Interviewer: The target is a protein phosphatase from Planctomycetota, possibly a single domain of it.

Target sequence: MAEPYNFSWVDPPLLAAMGRPLELEELDWLRKQGIQLVLTLTENPLRRDWLQEASLLGLHVPVEDMTPPTADQLQECVSAIAKAHEQNMGVAVHCYAGKGRTGTVLAGYFVHRGMSPEEAIAHVRSIRPGSVETPEQEEAIREFARSRNRSS

Starting minibinder sequence: SHAAGAAGASREVIDWAINFYNTLLLPFELPENAHLILIDNARKRFGADDPSVIKLSKALEKLSDKDELKEFIEELKNL

Computed backbone of the complex, before any changes:
């Protein structure tokens, strides 16, 4: 069984996080866990032929390492997760190590679910130690929360 | 042509399939085998033994690529 590096369930049964998959067999493993959408935050996408062979949907939202996603990118990620969950589809979110950029998107997800930015960051760090690696990533989560209030 | 095989499926299953394509498949980079993703999800939603799912699945299994899936969905809208 080829479990991806740093894989864990964040909000079972439909949300997981991990490091960047490096082999087709890791994608096959994800499919068997109920993952149907892979959200890729690394600068380069996953191989299209691997996603196809594993029968997985992919969404690529490239974020430069050690930088925050923009509020629009966070909204895109969170909206994709919510849409997949409405259809009972599991989602795995990854960057390279599954910590900084991934943790930022996960915190955005919990803000969407009703947590304050501070609660969301603390929650993600309790599940995945080392998540949300920079102050700029923390601030992006706060900005995301503020932008949602203006839009509603 | 391919969608004709699904003509006896319930309106509920047909409408669900169209919506699933438009909301969850179309916004993403579609793999050439996206029709198989649709089959898997129909089975999860309604059960693999549902007569409409069986008809839909048999029709979808004949597709070769994402462009044929797009045509299939357009034909379903006309059923």
């Amino acid at each position: 069984m080829a479990e991806p590096y740093n894989f864990s369930w964040v909000d079972p049964p439909l949300l997981a996080a991990m490091g960047r998959p490096l082999e087709l067999e890791e994608l096959d493993w994800l499919r068997k866990q109920g993952i149907q959408l892979v959200l890729t935050l690394t600068e380069n996408p996953l191989r299209r032929d691997w996603l196809q062979e594993a029968s997985l949907l992919g969404l690529h939202v490239p974020v430069e390492d050690m930088t925050p996603p923009t509020a629009d990118q966070l909204q895109e990620c969170v909206s994709a997760i919510a849409k997949a969950h409405e259809q009972n589809m599991g989602v795995a979110v990854h960057c390279y190590a599954g910590k900084g950029r991934t943790g930022t998107v996960l915190a955005g997800y919990f803000v969407h679910r009703g947590m304050s930015p501070e609660e969301a960051i603390a929650h993600v760090r309790s599940i995945r130690p080392g998540s949300v690696e920079t102050p700029e990533q923390e601030e992006a989560i706060r900005e995301f929360a503020r932008s949602r209030n203006r839009s509603s | 042509s391919h969608a004709a095989g699904a003509a006896g499926a319930s309106r509920e299953v047909i409408d669900w399939a169209i919506n699933f394509y438009n909301t969850l498949l179309l916004p993403f980079e579609l793999p050439e085998n996206a029709h198989l993703i649709l089959i898997d999800n129909a089975r999860k939603r309604f059960g693999a033994d549902d007569p409409s799912v069986i008809k839909l699945s048999k029709a979808l299994e004949k597709l070769s690529d994402k462009d044929e899936l797009k045509e299939f969905i357009e034909e379903l809208k006309n059923l």

Designer: All structures and binding effects discussed here are predicted rather than measured.

Interviewer: What does the first step, threonine in place of the binder's Trp16, do?

Designer: Predicted affinity falls, so the starting design remains the running best. Helix 2 trades a large ring for a small polar group, but neither version has a reliable placement on the target to explain the loss.

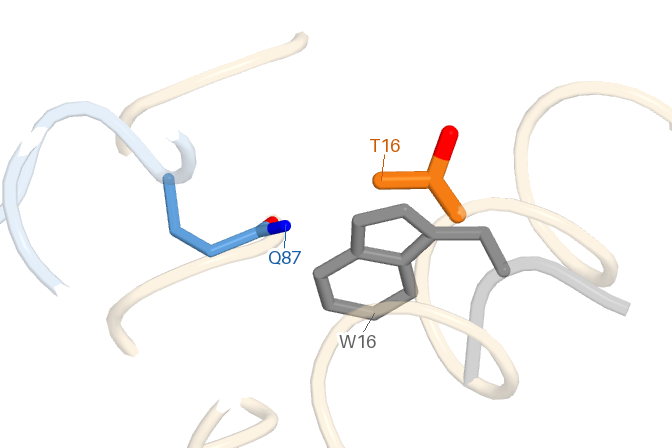
Threonine in place of Trp16, with target Gln87; close-ups show the old side chain in gray, the new one in orange and target residues in blue. The close-ups each come from a single predicted structure, whose polar contacts are dashed; the description keeps to bonds found in a majority of the models.

Interviewer: And phenylalanine in place of Ile37, in helix 3?

Designer: Predicted affinity is about the same, and isoleucine stays. Both side chains are hydrophobic, and where the binder sits is uncertain with either.

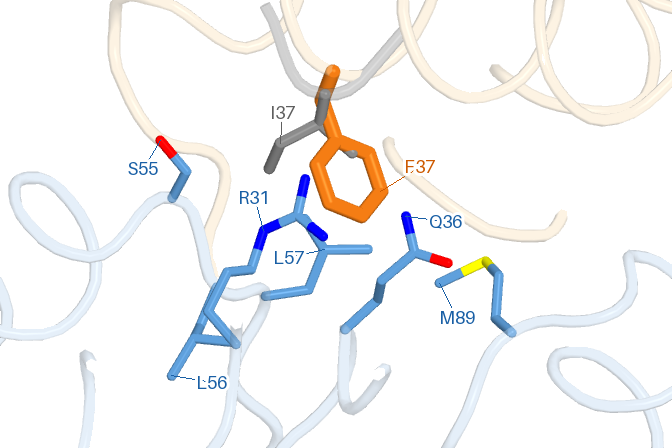
Phenylalanine in place of Ile37, with target residues including Ser55, Leu56 and Leu57.

Interviewer: What about lysine in place of Glu32, in the binder's loop?

Designer: The modelled interaction gets weaker, so glutamate is retained. The charge reverses, but the binding arrangement is too uncertain to identify a target residue responsible.

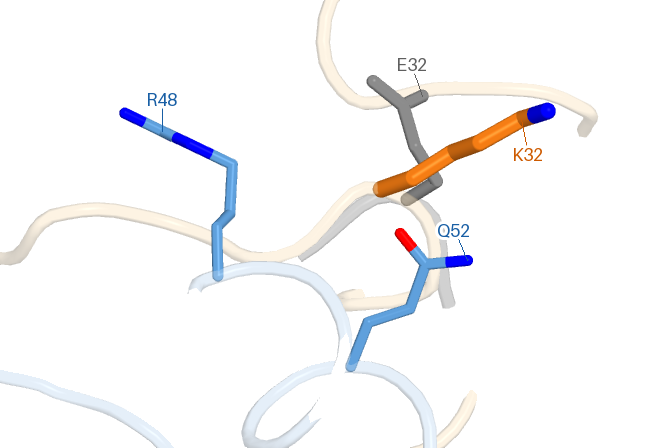
Lysine in place of Glu32, with target Arg48 and Gln52.

Interviewer: How does arginine in place of Thr23 fare?

Designer: Predicted affinity decreases, and the replacement is dropped. It puts a long, positive side chain on helix 2, again with no dependable contacts to interpret.

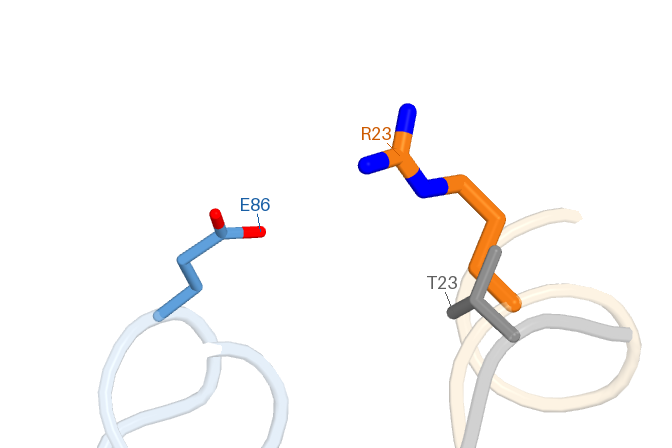
Arginine in place of Thr23, with target Glu86.

Interviewer: And methionine in place of Asn41?

Designer: There is little change in predicted affinity. Exchanging an amide for a hydrophobic chain in helix 3 leaves the placement unresolved, and the starting design stays.

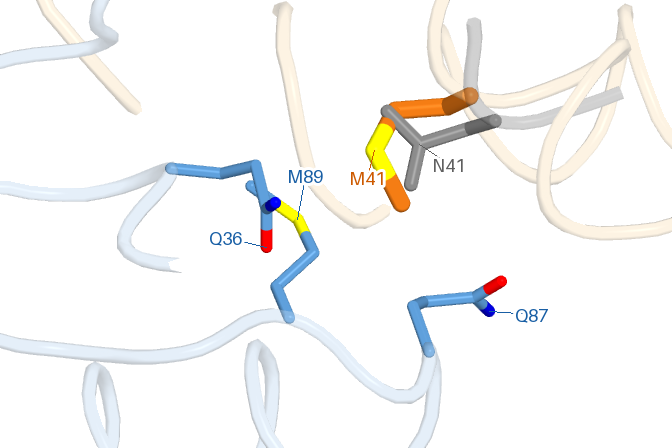
Methionine in place of Asn41, with target Gln36, Gln87 and Met89.

Interviewer: What happens with methionine in place of Leu30?

Designer: Predicted affinity rises sharply, making this the running best. The binder now has a credible placement, though its loop residue Met30 only grazes target Leu57. An unbranched, flexible chain may help the loop settle, but that light contact alone doesn't explain so large a gain.

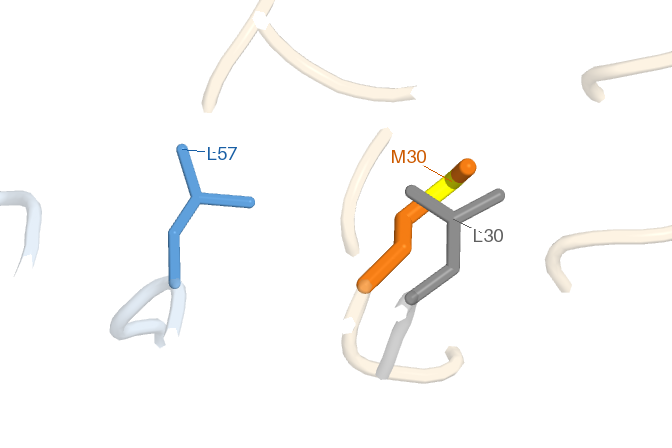
Methionine in place of Leu30, with target Leu57.

Interviewer: From there, what does leucine in place of Phe20 do?

Designer: The modelled interaction gets weaker, so phenylalanine stays. From helix 2, its ring rests against target Gln87 and Met89, whereas leucine meets only Gln87. The smaller side chain probably cannot reach the hydrophobic methionine.

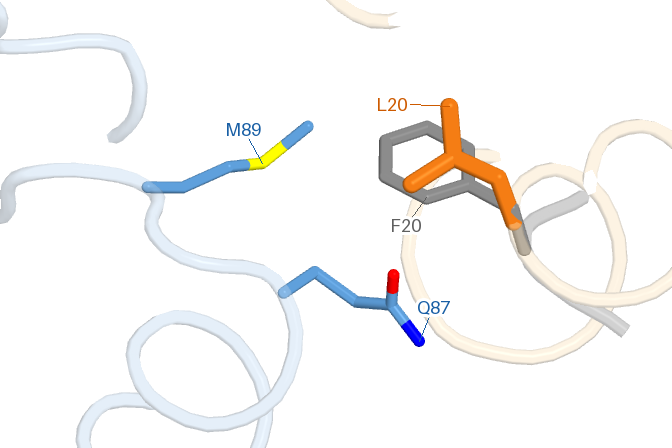
Leucine in place of Phe20, with target Gln87 and Met89.

Interviewer: And glutamate in place of Asp40, in helix 3?

Designer: Predicted affinity increases, and glutamate is carried forward. It keeps aspartate's salt bridge to target Arg31 and adds a hydrogen bond to target Gln36. The extra carbon plausibly brings both partners within reach.

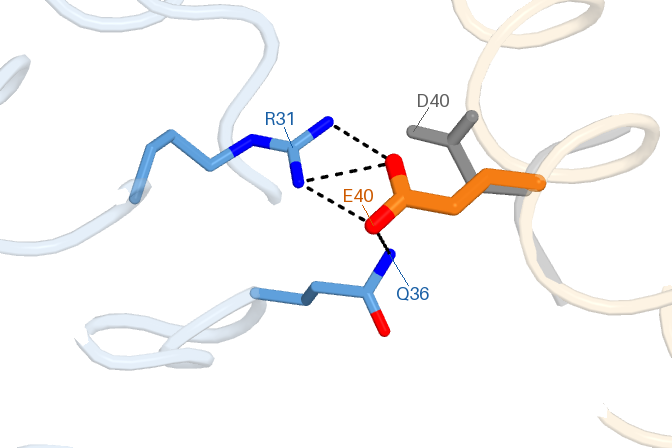
Glutamate in place of Asp40, with target Arg31 and Gln36.

Interviewer: What about arginine in place of that Glu40?

Designer: Predicted affinity falls, and glutamate stays. Arginine hydrogen-bonds to target Gln36 and the Ser55 backbone, but sets a positive charge beside target Arg31, so repulsion likely replaces the salt bridge. Other contacts shift too, with binder Pro31 leaving target Ser55 and Leu56.

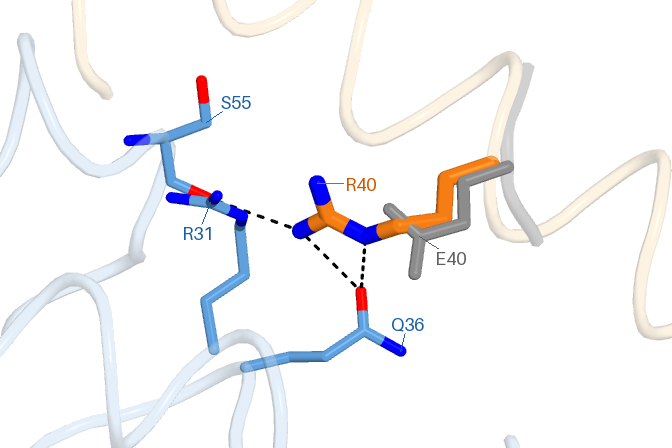
Arginine in place of Glu40, with target Arg31, Gln36 and Ser55.

Interviewer: How does phenylalanine in place of Leu24 turn out?

Designer: The modelled interaction gets much weaker, so it is discarded. Leucine, on helix 2, nestles against target Lys83, Ala84, Gln87 and Met89. Phenylalanine loses Ala84 and Met89, and binder Trp16 loses its hydrogen bond to Gln87. The ring may be too bulky here.

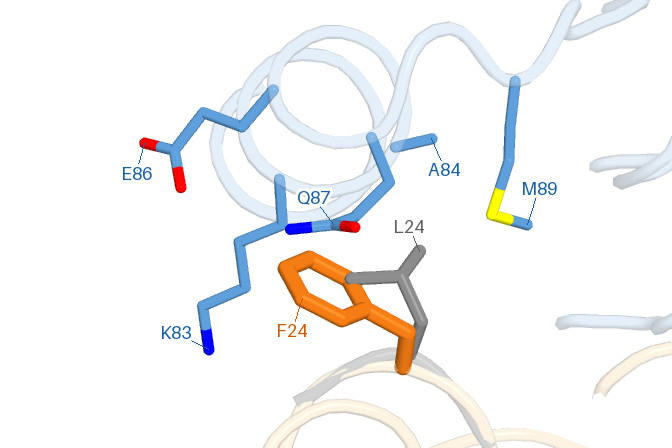
Phenylalanine in place of Leu24, with target residues including Lys83, Ala84, Gln87 and Met89.

Interviewer: And leucine in place of Phe20 again, now with Glu40 present?

Designer: Once more predicted affinity decreases, and phenylalanine is kept. Contact with target Met89 disappears as before, and binder Phe28 also parts from target Leu57, suggesting that the ring at 20 helps position the wider interface.

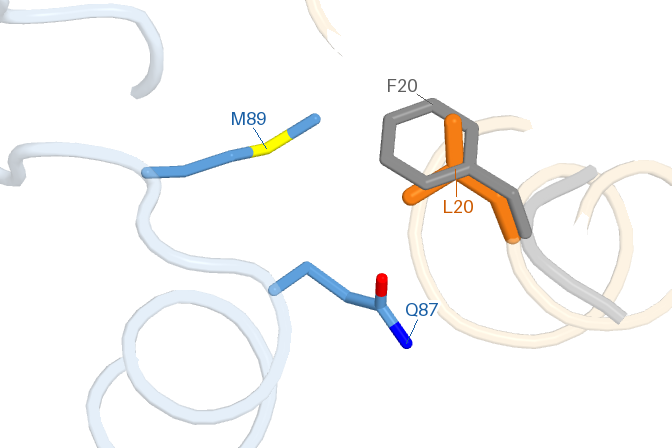
Leucine in place of Phe20, shown with target Gln87 and Met89.

Interviewer: What does proline in place of Leu24 do?

Designer: Predicted affinity falls steeply, leaving the running best unchanged. Proline still touches target Gln87 and Met89 but gives up Lys83 and Ala84. Lacking a backbone amide hydrogen, it may also distort helix 2.

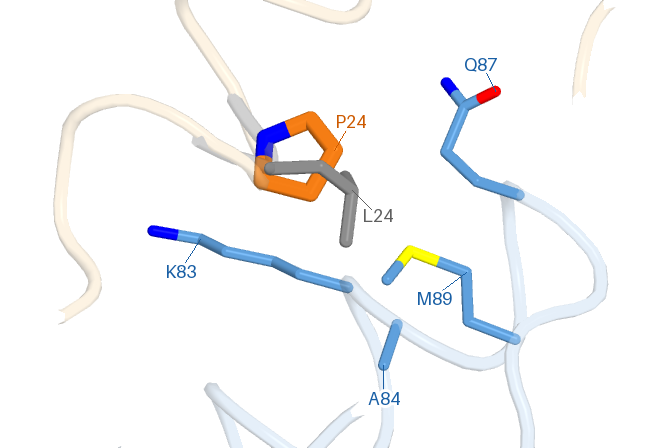
Proline in place of Leu24, with target Lys83, Ala84, Gln87 and Met89.

Interviewer: And lysine in place of Asn33, in the loop?

Designer: The modelled interaction gets stronger, and lysine joins the running best. Asparagine hydrogen-bonds to target Ser55, while lysine has no lasting partner on the target, so the contacts don't explain the gain.

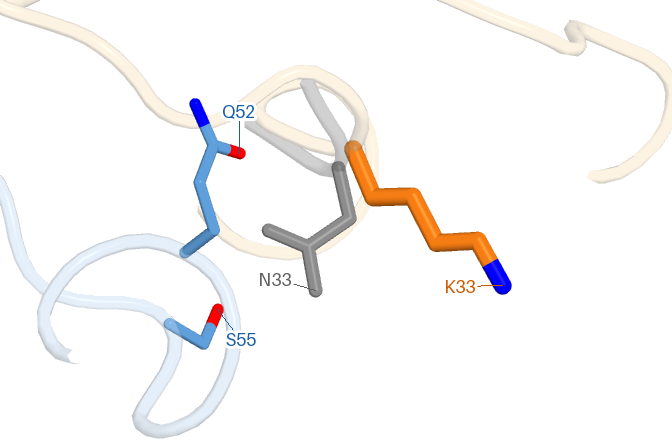
Lysine in place of Asn33, with target Gln52 and Ser55.

Interviewer: Next door, what about aspartate in place of Glu32?

Designer: Predicted affinity holds roughly steady, and glutamate stays. Either residue hydrogen-bonds to target Gln52 through its own backbone, which may be why shortening the side chain while keeping its charge matters little.

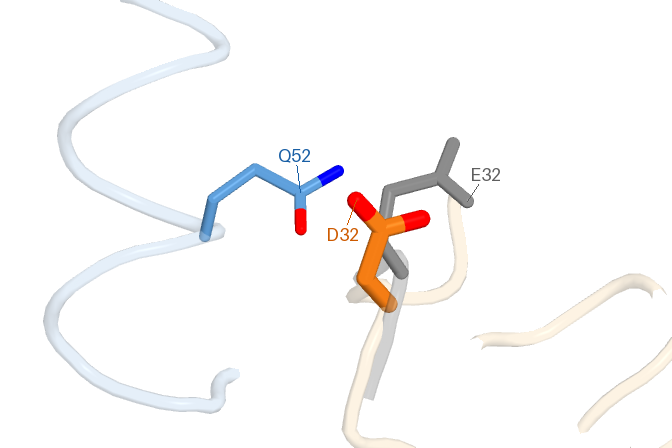
Aspartate in place of Glu32, with target Gln52.

Interviewer: The next step pairs phenylalanine in place of Glu40 with lysine in place of Asn78. What happens?

Designer: There is a large decrease in predicted affinity, and neither is kept. Phenylalanine leans on target Gln36 but cannot form the salt bridge to Arg31. Binder position 78, in helix 5, has no persistent target contact either way. The lost charge pair is the likelier cause, though this step doesn't isolate it.

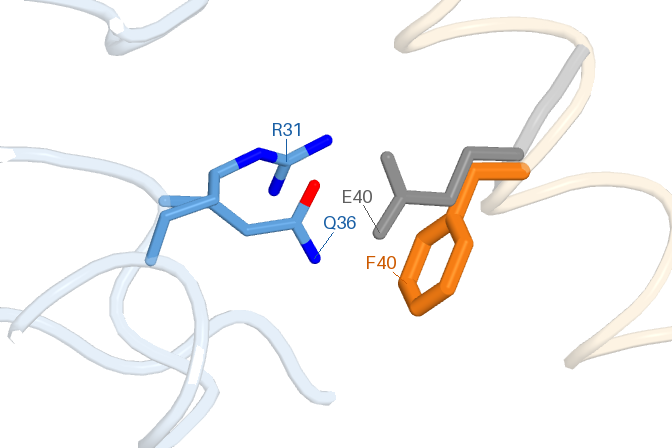
Phenylalanine in place of Glu40, with target Arg31 and Gln36.

Interviewer: And isoleucine in place of Leu24, together with lysine in place of Leu25?

Designer: Predicted affinity rises, and both enter the running best. Isoleucine keeps target Met89 and picks up Leu57, while leaving Lys83, Ala84 and Gln87. Lysine gives up Leu25's contact with target Leu57. Binder Thr23 now lies against target Lys83 and Gln87 and hydrogen-bonds to the latter, as binder Trp16 loses its own bond there. Helix 2 seems to reseat favorably, but neither replacement can be credited alone.

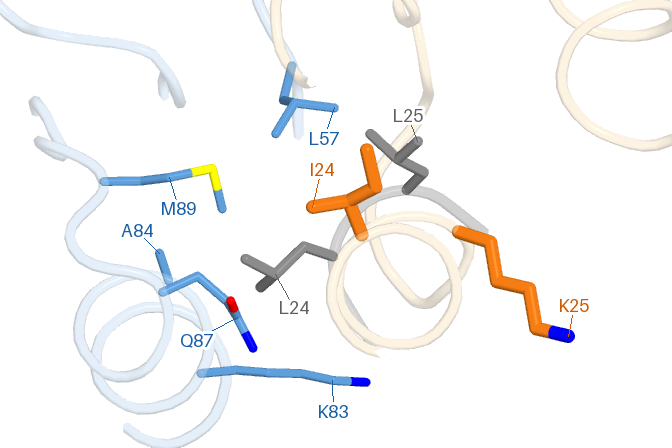
Isoleucine in place of Leu24 and lysine in place of Leu25, with target Leu57, Lys83, Ala84, Gln87 and Met89.

Interviewer: How does valine in place of Pro31 fare?

Designer: The modelled interaction gets far weaker, so proline stays. Proline fits against target Gln52, Ser55, Leu56 and Leu57, while valine keeps only Gln52 and Leu57. Binder Phe28 loses target Leu59, binder Met30 loses Leu57, and binder Lys66 approaches the target's similarly charged Arg48. Proline's rigid ring probably holds the loop in shape.

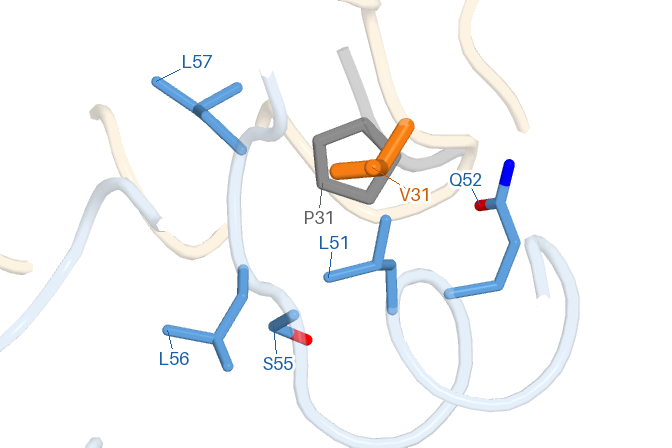
Valine in place of Pro31, with target Leu51, Gln52, Ser55, Leu56 and Leu57.

Interviewer: What about methionine in place of Phe28 plus isoleucine in place of Glu29?

Designer: Predicted affinity decreases greatly, and both loop replacements are dropped. Methionine keeps target Leu37 and Leu57 but misses Leu59 and Ala80, which the ring covers. Isoleucine preserves the backbone hydrogen bond with target Gly58 and still touches Arg48, but without the salt bridge. Either loss could contribute.

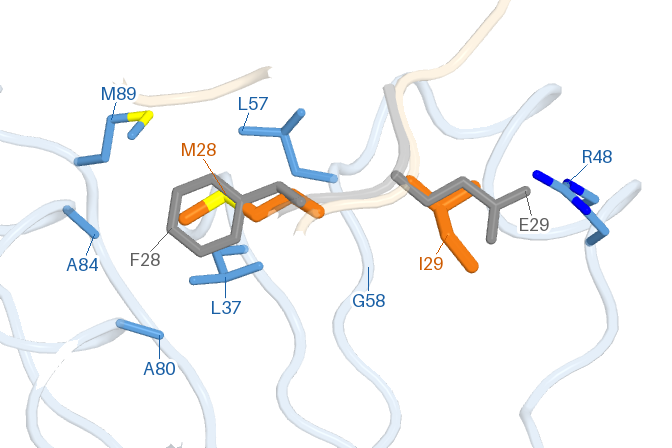
Methionine in place of Phe28 and isoleucine in place of Glu29, with target residues including Leu37, Arg48, Leu57, Gly58 and Ala80.

Interviewer: And glutamine in place of Asn22 with tyrosine in place of Glu29?

Designer: Predicted affinity is essentially unchanged, so the running best stands. Neither amide at 22, in helix 2, consistently meets the target. Tyrosine loses the salt bridge but keeps the backbone bond, lies along target Arg48, Leu51, Gln52 and Gly58, and hydrogen-bonds to Gln52. That broader contact may offset the missing charge.

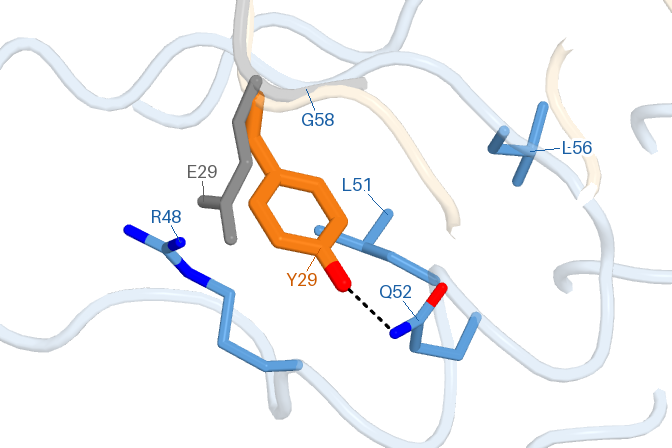
Tyrosine in place of Glu29, with target Arg48, Leu51, Gln52, Leu56 and Gly58.

Interviewer: Which design is best overall?

Designer: The one with methionine in place of Leu30, glutamate in place of Asp40, lysine in place of Asn33, isoleucine in place of Leu24 and lysine in place of Leu25. Its predicted affinity is far above the starting design's, and its interface is modelled with confidence.

Final sequence: SHAAGAAGASREVIDWAINFYNTIKLPFEMPEKAHLILIENARKRFGADDPSVIKLSKALEKLSDKDELKEFIEELKNL

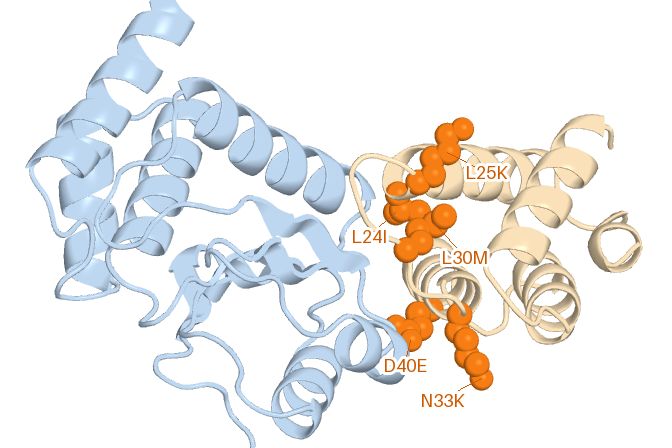
The final complex, with the target in pale blue, the binder in pale orange and side chains that differ from the start as orange spheres.

Interviewer: What does this target want from a binder?

Designer: The predictions favor hydrophobic cover for the target's Leu37, Leu57, Leu59 and Met89. In the binder's loop, that means an aromatic Phe28, a flexible Met30 and a rigid Pro31. In helix 2, it means the reach of Phe20 and a branched aliphatic residue at 24, with Ile24 favored as a pair with Lys25.

Around that patch, they favor glutamate at binder position 40, facing target Arg31 and Gln36, while binder Thr23 hydrogen-bonds to target Gln87. Binder positions 29 and 32 bond through their backbones to target Gly58 and Gln52 respectively. Glutamate or tyrosine appears acceptable at 29, and either acid at 32. Lysine is preferred to asparagine at 33, for no evident reason.

The predictions argue against a positive charge at binder position 40, phenylalanine or proline at 24, leucine at 20 and valine at 31. They also disfavor giving up the ring at 28 and the acid at 29 together.